Reading a nanobody interface through its mutations

How can a small binder grip a surface of greasy aromatic side chains mixed with polar groups? It must cover the former without stranding the latter away from water. Our target is a Deferribacterales protein annotated as containing a calcium/calmodulin-dependent protein kinase II association domain.

Target sequence: MNEKSLWKFLEKHLNAIYSGDFKTYEETSHKDLTLYEWFVAPHRIEGLSFHKFMMENNWASTHDGFNIHLTNKKAQVYNDTAILTYTLIISYKNEGKIEHKVVNETRVVIKFGNTLKVVHVHKSPGK

Starting nanobody: EVQLVESGGGVVQPGGSLRLSCVASRIIAGINARAWYRQTPGNQRDWLATIIGKSFTAYADSVKGRFTVSRDNAKNTVYLQMNSLRPEDTALYYCRDTWNDYWGQGTLVTVSS

Predicted complex (target, then binder):
């Protein structure tokens, strides 16, 4: 695995989330996915059902849309496993103003044959 | 500039029910995640339940099956229905916008005979 392809894969995965493309999200995720997402619950979430539900029902209340930007990127590669850490800047319109949310994220990516899949997500609030 | 205001607290006997409301002063930007917490004196606030969007919900094990979170988007309101109340449910109950980190001031629930 090289870093350029890892960041390209991550962008595909994140764009699927923020555009409501569950098919691509599912293809880029492992079925045993685990997540810590502070705004949902203080415990581990398992599987794809949370994002599936959000993409199908509520996440797409983005009439003004989300724009995402990755900063502070670091890839740690160990054979078929990569730990991707980065800061995600999410921008959206609220009452005519552009607002930003900053989230620090870790995603663990594993290569299975010729495909990459996200197997773990940890999110914490940034500034 | 978003304010969250809880209401519906009061005194109730064990086994009783109560419905709390959390009203937002305006539509909240971003991911619409509202959660309920409670706090007893000398302790940290404990998470109870979260509702995200229309109907995705998650619950703490201690209240699962007894408490139900719901929302009315036309009124910018989230509810906590509390059934089968117990004395240990006595607490100050808070509403939080977990995405934007806004907190209400709390509403008191007392469960006593």

Every structure and every effect on binding here is computed, not measured. Numbering runs sequentially along each chain, without an antibody scheme. Mutated residues always belong to the nanobody, and the partners they touch to the target. The starting design is our first running best.

Variant 1. In CDR2, Ile52 lies against target Phe39, Val40, Phe50 and Met54, and Phe56 against Phe50 and Phe53. Does I52Y with F56W improve binding? Result: No, predicted binding is far worse. Tyr52 reaches Phe53 but loses Phe39 and Val40, while Trp56 keeps the old partners. The larger rings may fit poorly here.

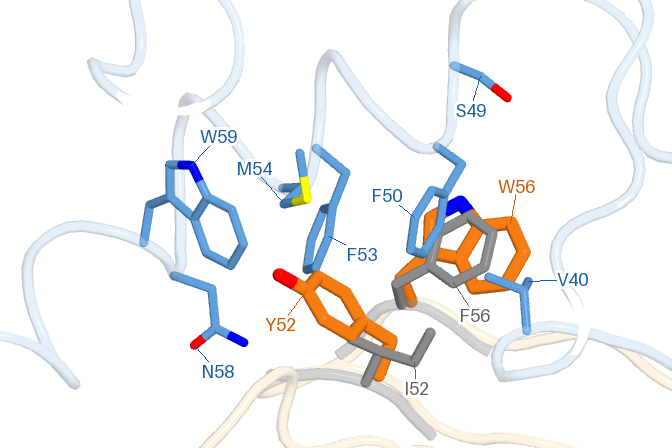
I52Y and F56W near target Phe50, Phe53 and Met54, with old side chains gray, new ones orange and target residues blue. Each close-up shows one of several predicted models, with close polar atoms joined by dashes; the text counts only contacts that most of the models share.

Variant 2. Ala29 in CDR1 touches target Tyr92 and Asn94. Trp99 in CDR3 contacts Trp38, Phe39, Ile90 and Lys101, and its backbone hydrogen-bonds to Lys101. Is A29N with W99A better, worse or the same? Result: Far worse, by prediction. Asn29 trades Tyr92 for a hydrogen bond to Glu95, but Ala99 only grazes Trp38 and Phe39. Losing the broad indole ring is the likelier cause.

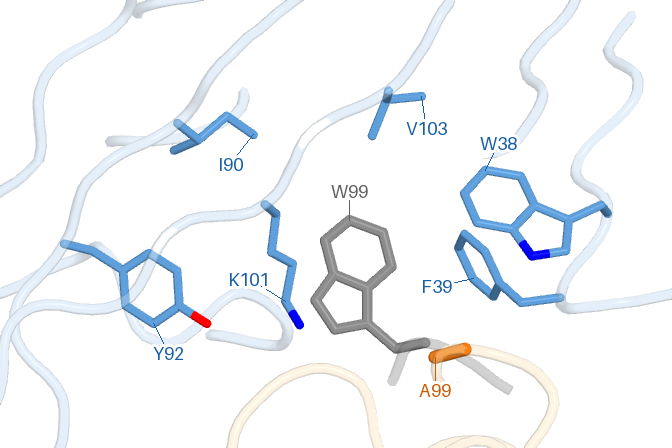
W99A among target Trp38, Phe39, Ile90 and Lys101.

Variant 3. Phe56 meets the two target phenylalanines, and Trp99 the patch around Trp38. Is F56I with W99Q likely to be harmful? Result: Yes, likely very harmful. Ile56 adds Met54 and Asn57, while nanobody Ile52 loses Met54. Gln99 retains only Phe39, suggesting that a flexible amide cannot replace the ring.

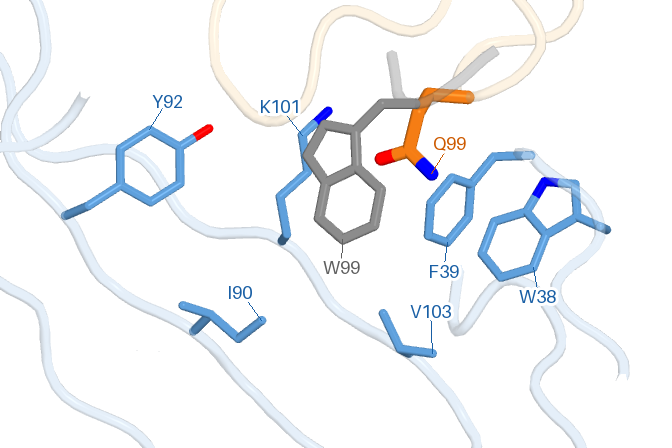
W99Q beside target Trp38, Phe39 and Lys101.

Variant 4. Thr98 in CDR3 rests on target Phe39 and hydrogen-bonds to its backbone, while its own backbone bonds to Trp38. Phe56 covers Phe50 and Phe53. How does F56E with T98E compare with the running best? Result: It is predicted to bind much more weakly. Both glutamates keep the packing partners, but the bond to Phe39 disappears. Placing charges against aromatic rings probably adds a desolvation cost.

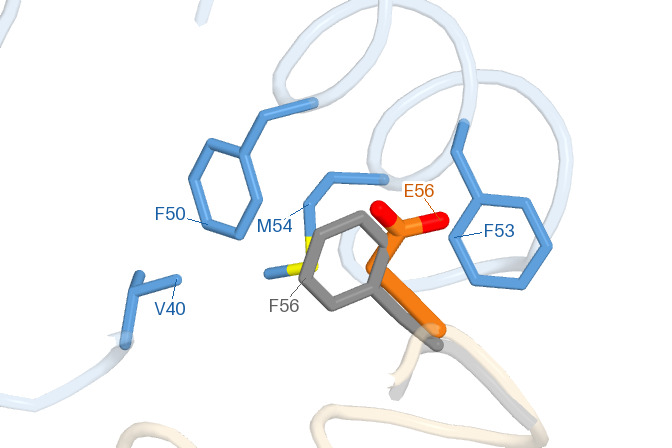
F56E near target Phe50 and Phe53.

Variant 5. In CDR2, Ser55 brushes target Phe53, and Ala58 has no steady partner. Does S55G with A58V make a stronger binder or a weaker one? Result: A stronger one in the model, and both mutations carry forward. Val58 reaches Val40 and Ala41, plausibly covering more nonpolar surface. Gly55 still only brushes Phe53, though it may ease the loop's turn.

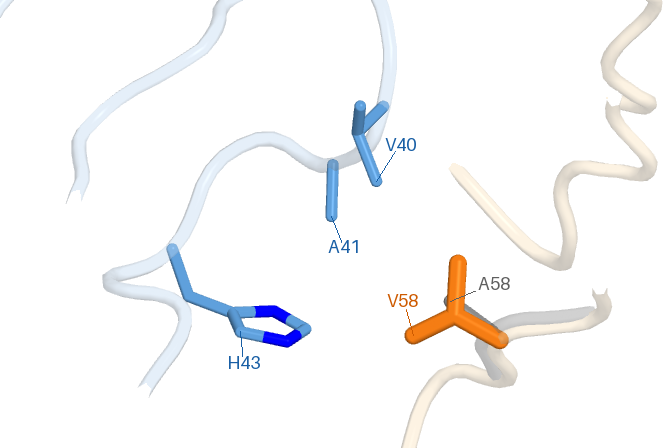
A58V beside target Val40, Ala41 and His43.

Variant 6. Gly53 in CDR2 scarcely reaches target Met54, and Thr98 bonds to Trp38 and Phe39. Does G53M with T98G improve binding? Result: No, predicted binding worsens. Met53 gains Met54 and Trp59, but Gly98 keeps only the backbone bond to Trp38, and nanobody Val58 loses its packing. The added contacts apparently cannot repay the losses.

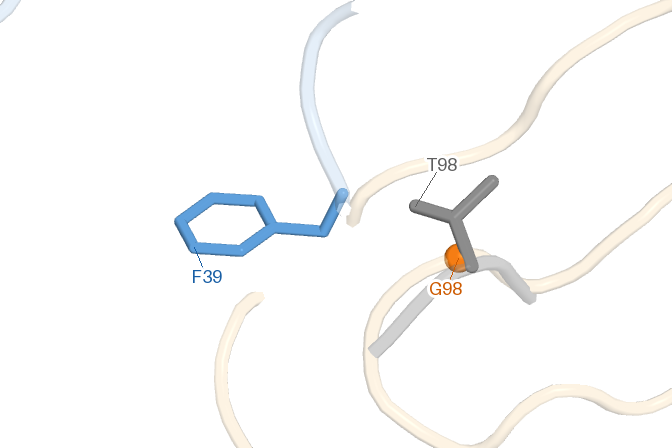
T98G next to target Phe39.

Variant 7. Ala29 touches target Tyr92 and Asn94, and Ile52 now touches Val40, Phe50 and Met54. Is A29G with I52V better, worse or the same? Result: Predicted to be better, and this becomes the running best. Val52 keeps all three partners, while Gly29 makes only glancing contacts. Nanobody Ala33 gains Phe39 as Val58 loosens from Val40 and Ala41. Smaller residues may let the loops settle differently.

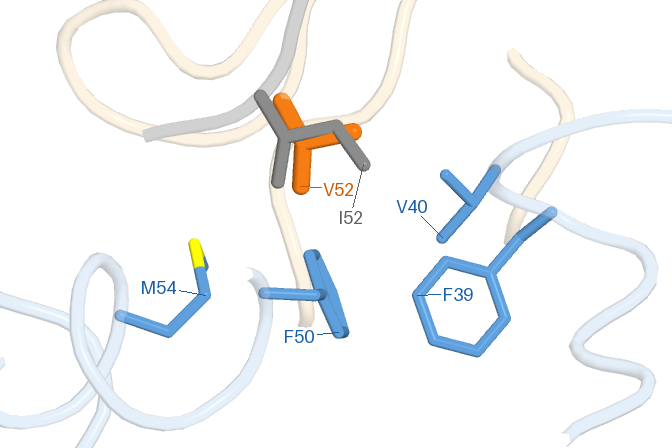
I52V among target Phe39, Val40, Phe50 and Met54.

Variant 8. Thr98 bonds to target Trp38 and Phe39, and Trp99 now adds a hydrogen bond to Tyr92 to its earlier contacts. Is T98M with W99S likely to be harmful? Result: Yes, the predicted harm is large. Met98 touches Phe39 without either hydrogen bond, and Ser99 merely grazes Lys101. CDR3 seems to lose most of its hold.

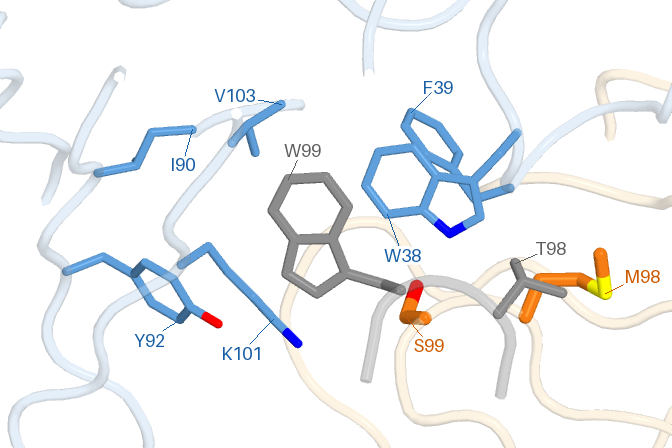
W99S and T98M near target Trp38, Phe39, Tyr92 and Lys101.

Variant 9. Gly29 skims target His63, Tyr92, Asn94 and Glu99, and Gly55 skims Phe53. How does reverting both, G29A with G55S, affect binding? Result: The variant is predicted to bind more weakly. Ala29 contacts Asn94, Ser55 remains marginal, and nanobody Lys54 loses its packing against Asn57. At least one glycine evidently helps, perhaps through backbone freedom.

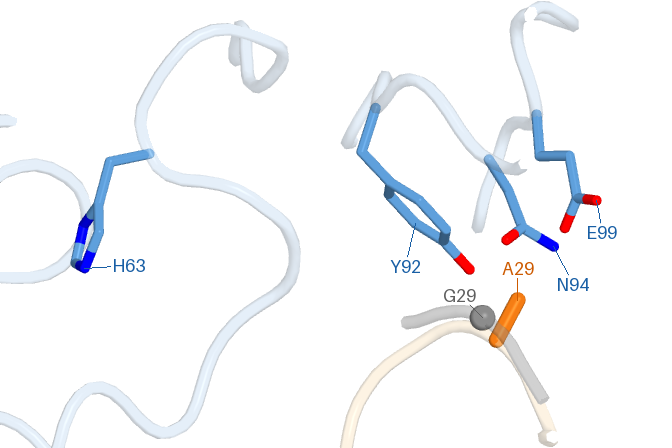
G29A near target His63, Tyr92, Asn94 and Glu99.

Variant 10. Phe56 sits on target Phe50 and Phe53, while Val58 lightly touches Val40, Ala41 and His43. Is F56V with V58K stronger or weaker? Result: Weaker, in the prediction. Val56 adds Met54 and Lys58 reaches Phe50, but nanobody Val52 loses Phe50, and two other contacts, to Asn57 and Tyr92, vanish. A charge may sit badly beside that ring.

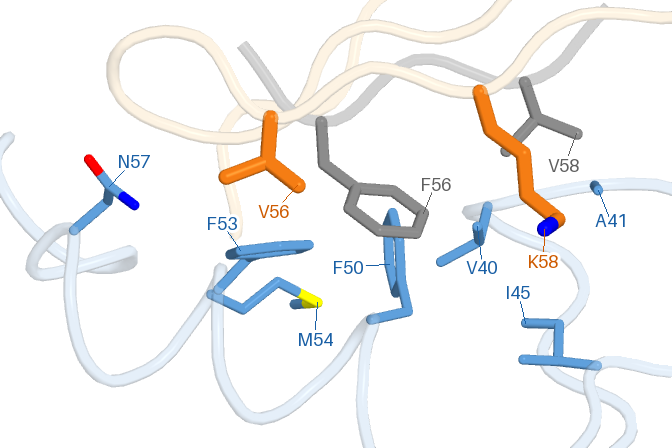
F56V and V58K around target Val40, Phe50, Phe53 and Met54.

Variant 11. Ile28 in CDR1 just reaches target Asn94, and Thr98 bonds to Trp38 and Phe39. Does I28T with T98Y improve binding? Result: No, modelled binding is far worse. Thr28 stays peripheral. Tyr98 lies against both aromatic residues but forms neither hydrogen bond, so ring contact seems a poor substitute.

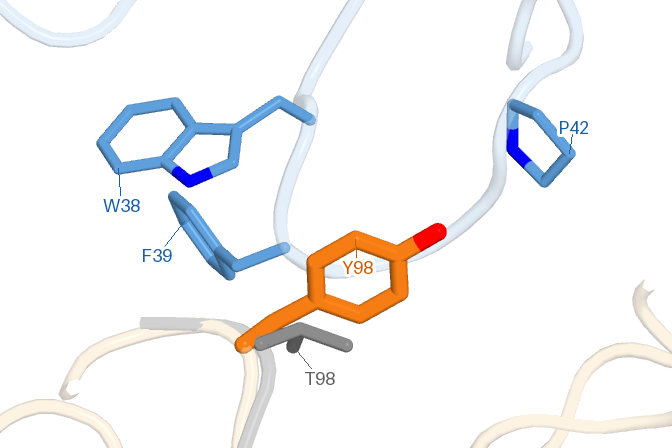
T98Y beside target Trp38, Phe39 and Pro42.

Variant 12. Phe56 contacts target Phe50 and Phe53, and Trp99 spans Trp38, Phe39, Ile90, Tyr92 and Lys101. Is F56Y with W99D better, worse or the same? Result: Worse, as computed. Tyr56 adds a hydrogen bond to Ser49. Asp99 forms a salt bridge with Lys101, to which nanobody Asn100 also bonds. These gains may cushion the loss of tryptophan packing without offsetting it.

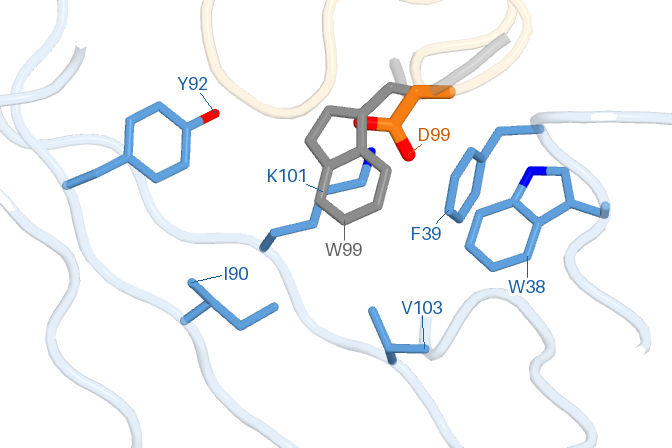
W99D near target Trp38, Phe39 and Lys101.

Variant 13. Gly55 grazes target Phe53, and Phe56 covers Phe50 and Phe53. Is G55A with F56S likely to be harmful? Result: No, likely neutral, so the running best stands. Ala55 settles on Phe53, Ser56 touches both phenylalanines, and nanobody Val58 regains Val40 and Ala41. The ring at 56 appears dispensable here, possibly because its neighbors compensate.

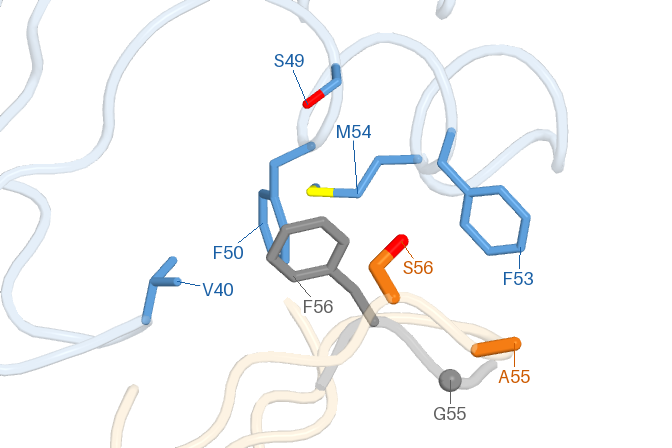
F56S and G55A near target Val40, Phe50 and Phe53.

Variant 14. Gly53 lies near target Met54, and Thr98 bonds to Trp38 and Phe39. How does G53V with T98Y compare with the running best? Result: It is expected to bind far more weakly. Val53 adds little, Tyr98 again lacks both hydrogen bonds, and nanobody Trp99 loses Trp38. Two large setbacks cast suspicion on T98Y, although it never appears alone.

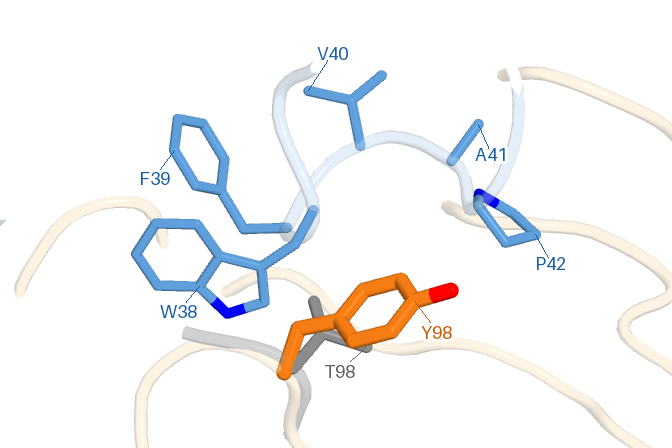
T98Y among target Trp38, Phe39, Val40 and Pro42.

Variant 15. Thr50 in CDR2 touches target Val40 and hydrogen-bonds to its backbone, and Gly53 grazes Met54. Is T50R with G53Y stronger or weaker? Result: Much weaker, by prediction. Arg50 preserves the Val40 contacts and Tyr53 reaches Thr62, yet nanobody Ala33, Trp47 and Trp99 lose Phe39, Ala41 and Trp38, respectively. The extra bulk may displace the binder from this target loop.

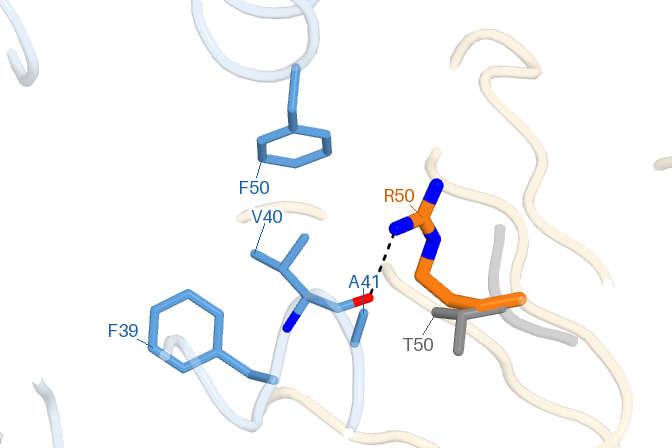
T50R near target Phe39, Val40, Ala41 and Phe50.

Variant 16. In CDR1, Ile28 brushes target Asn94, and Gly30 brushes His63 and Tyr92. Does I28G with G30A improve binding? Result: No, it is predicted to be roughly neutral and is not kept. Gly28 remains marginal. Ala30 meets Phe66 and Tyr92, while nanobody Trp99 loses its bond to Tyr92, perhaps an even trade.

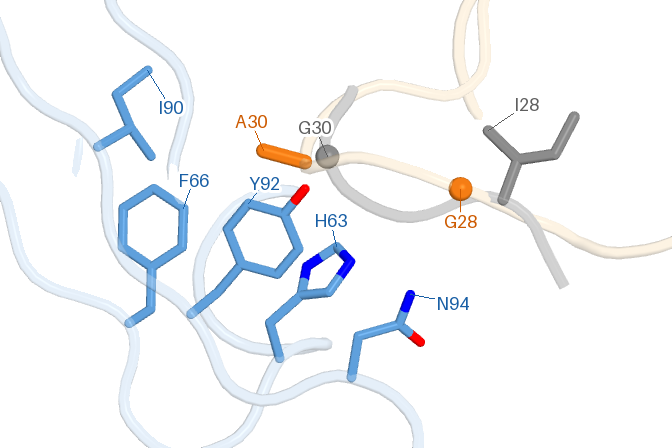
G30A and I28G near target His63, Phe66, Tyr92 and Asn94.

Variant 17. The backbone of Ile27 in CDR1 hydrogen-bonds to target Asn94, and Phe56 rests on Phe50 and Phe53. Is I27L with F56S better, worse or the same? Result: Worse, in the model. Leu27 loses that bond, and Ser56 retains only Phe53. Since F56S was tolerated alongside G55A, either the lost bond or the absence of Ala55 could be responsible.

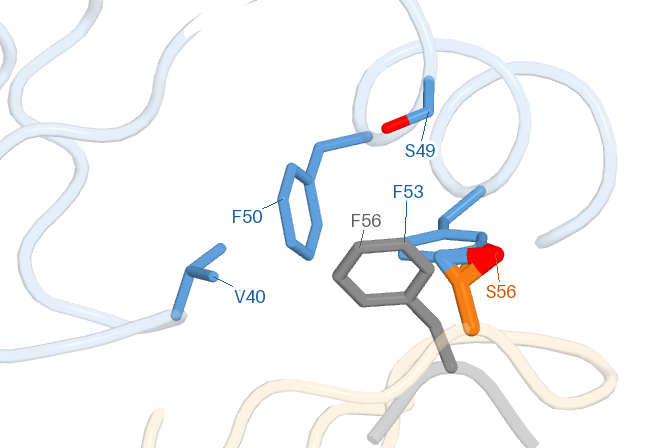
F56S beside target Phe50 and Phe53.

The best design overall is variant 7, carrying A29G, I52V, S55G and A58V. It is predicted to bind far better than the start, with a confidently modelled interface.

Final nanobody: EVQLVESGGGVVQPGGSLRLSCVASRIIGGINARAWYRQTPGNQRDWLATIVGKGFTVYADSVKGRFTVSRDNAKNTVYLQMNSLRPEDTALYYCRDTWNDYWGQGTLVTVSS

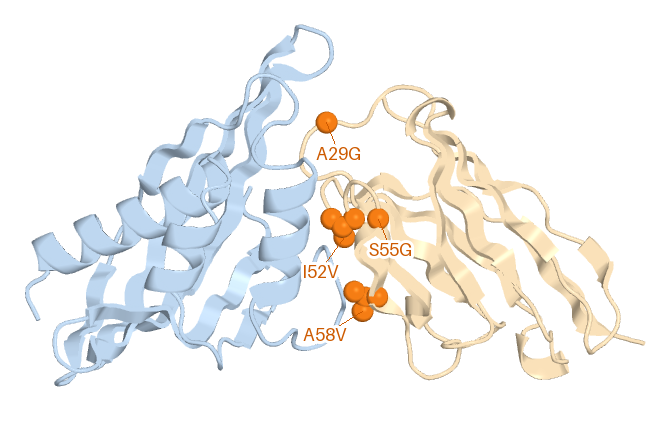
The final complex, with the target pale blue, the binder pale orange and side chains differing from the start as orange spheres.

What, then, does this target want? Mutations came in pairs, so individual roles remain inferences. The predictions favor a CDR3 with tryptophan at 99, spanning target Trp38, Phe39, Ile90 and Lys101, and a small hydrogen-bonding threonine at 98. Every variant replacing either fares worse.

In CDR2, they favor Thr50 bonding to the backbone of target Val40, a compact hydrophobe at 52, glycine at 53, a tiny residue at 55 and valine at 58. Phe56 suits target Phe50 and Phe53, though serine passes alongside Ala55. CDR1 does best with Gly29 and with Ile27 bonding to target Asn94. The nanobody's Arg26 salt bridge to Glu95, Ile31 against Phe39 and Trp59, Lys54 against Asn57, and framework Trp47 against Ala41, Pro42 and His43 complete the interface, though none is varied here.

The predictions argue against bulk at nanobody positions 50, 52 and 53, charges against the target's aromatic rings, and new contacts bought at the cost of the CDR3 hydrogen bonds.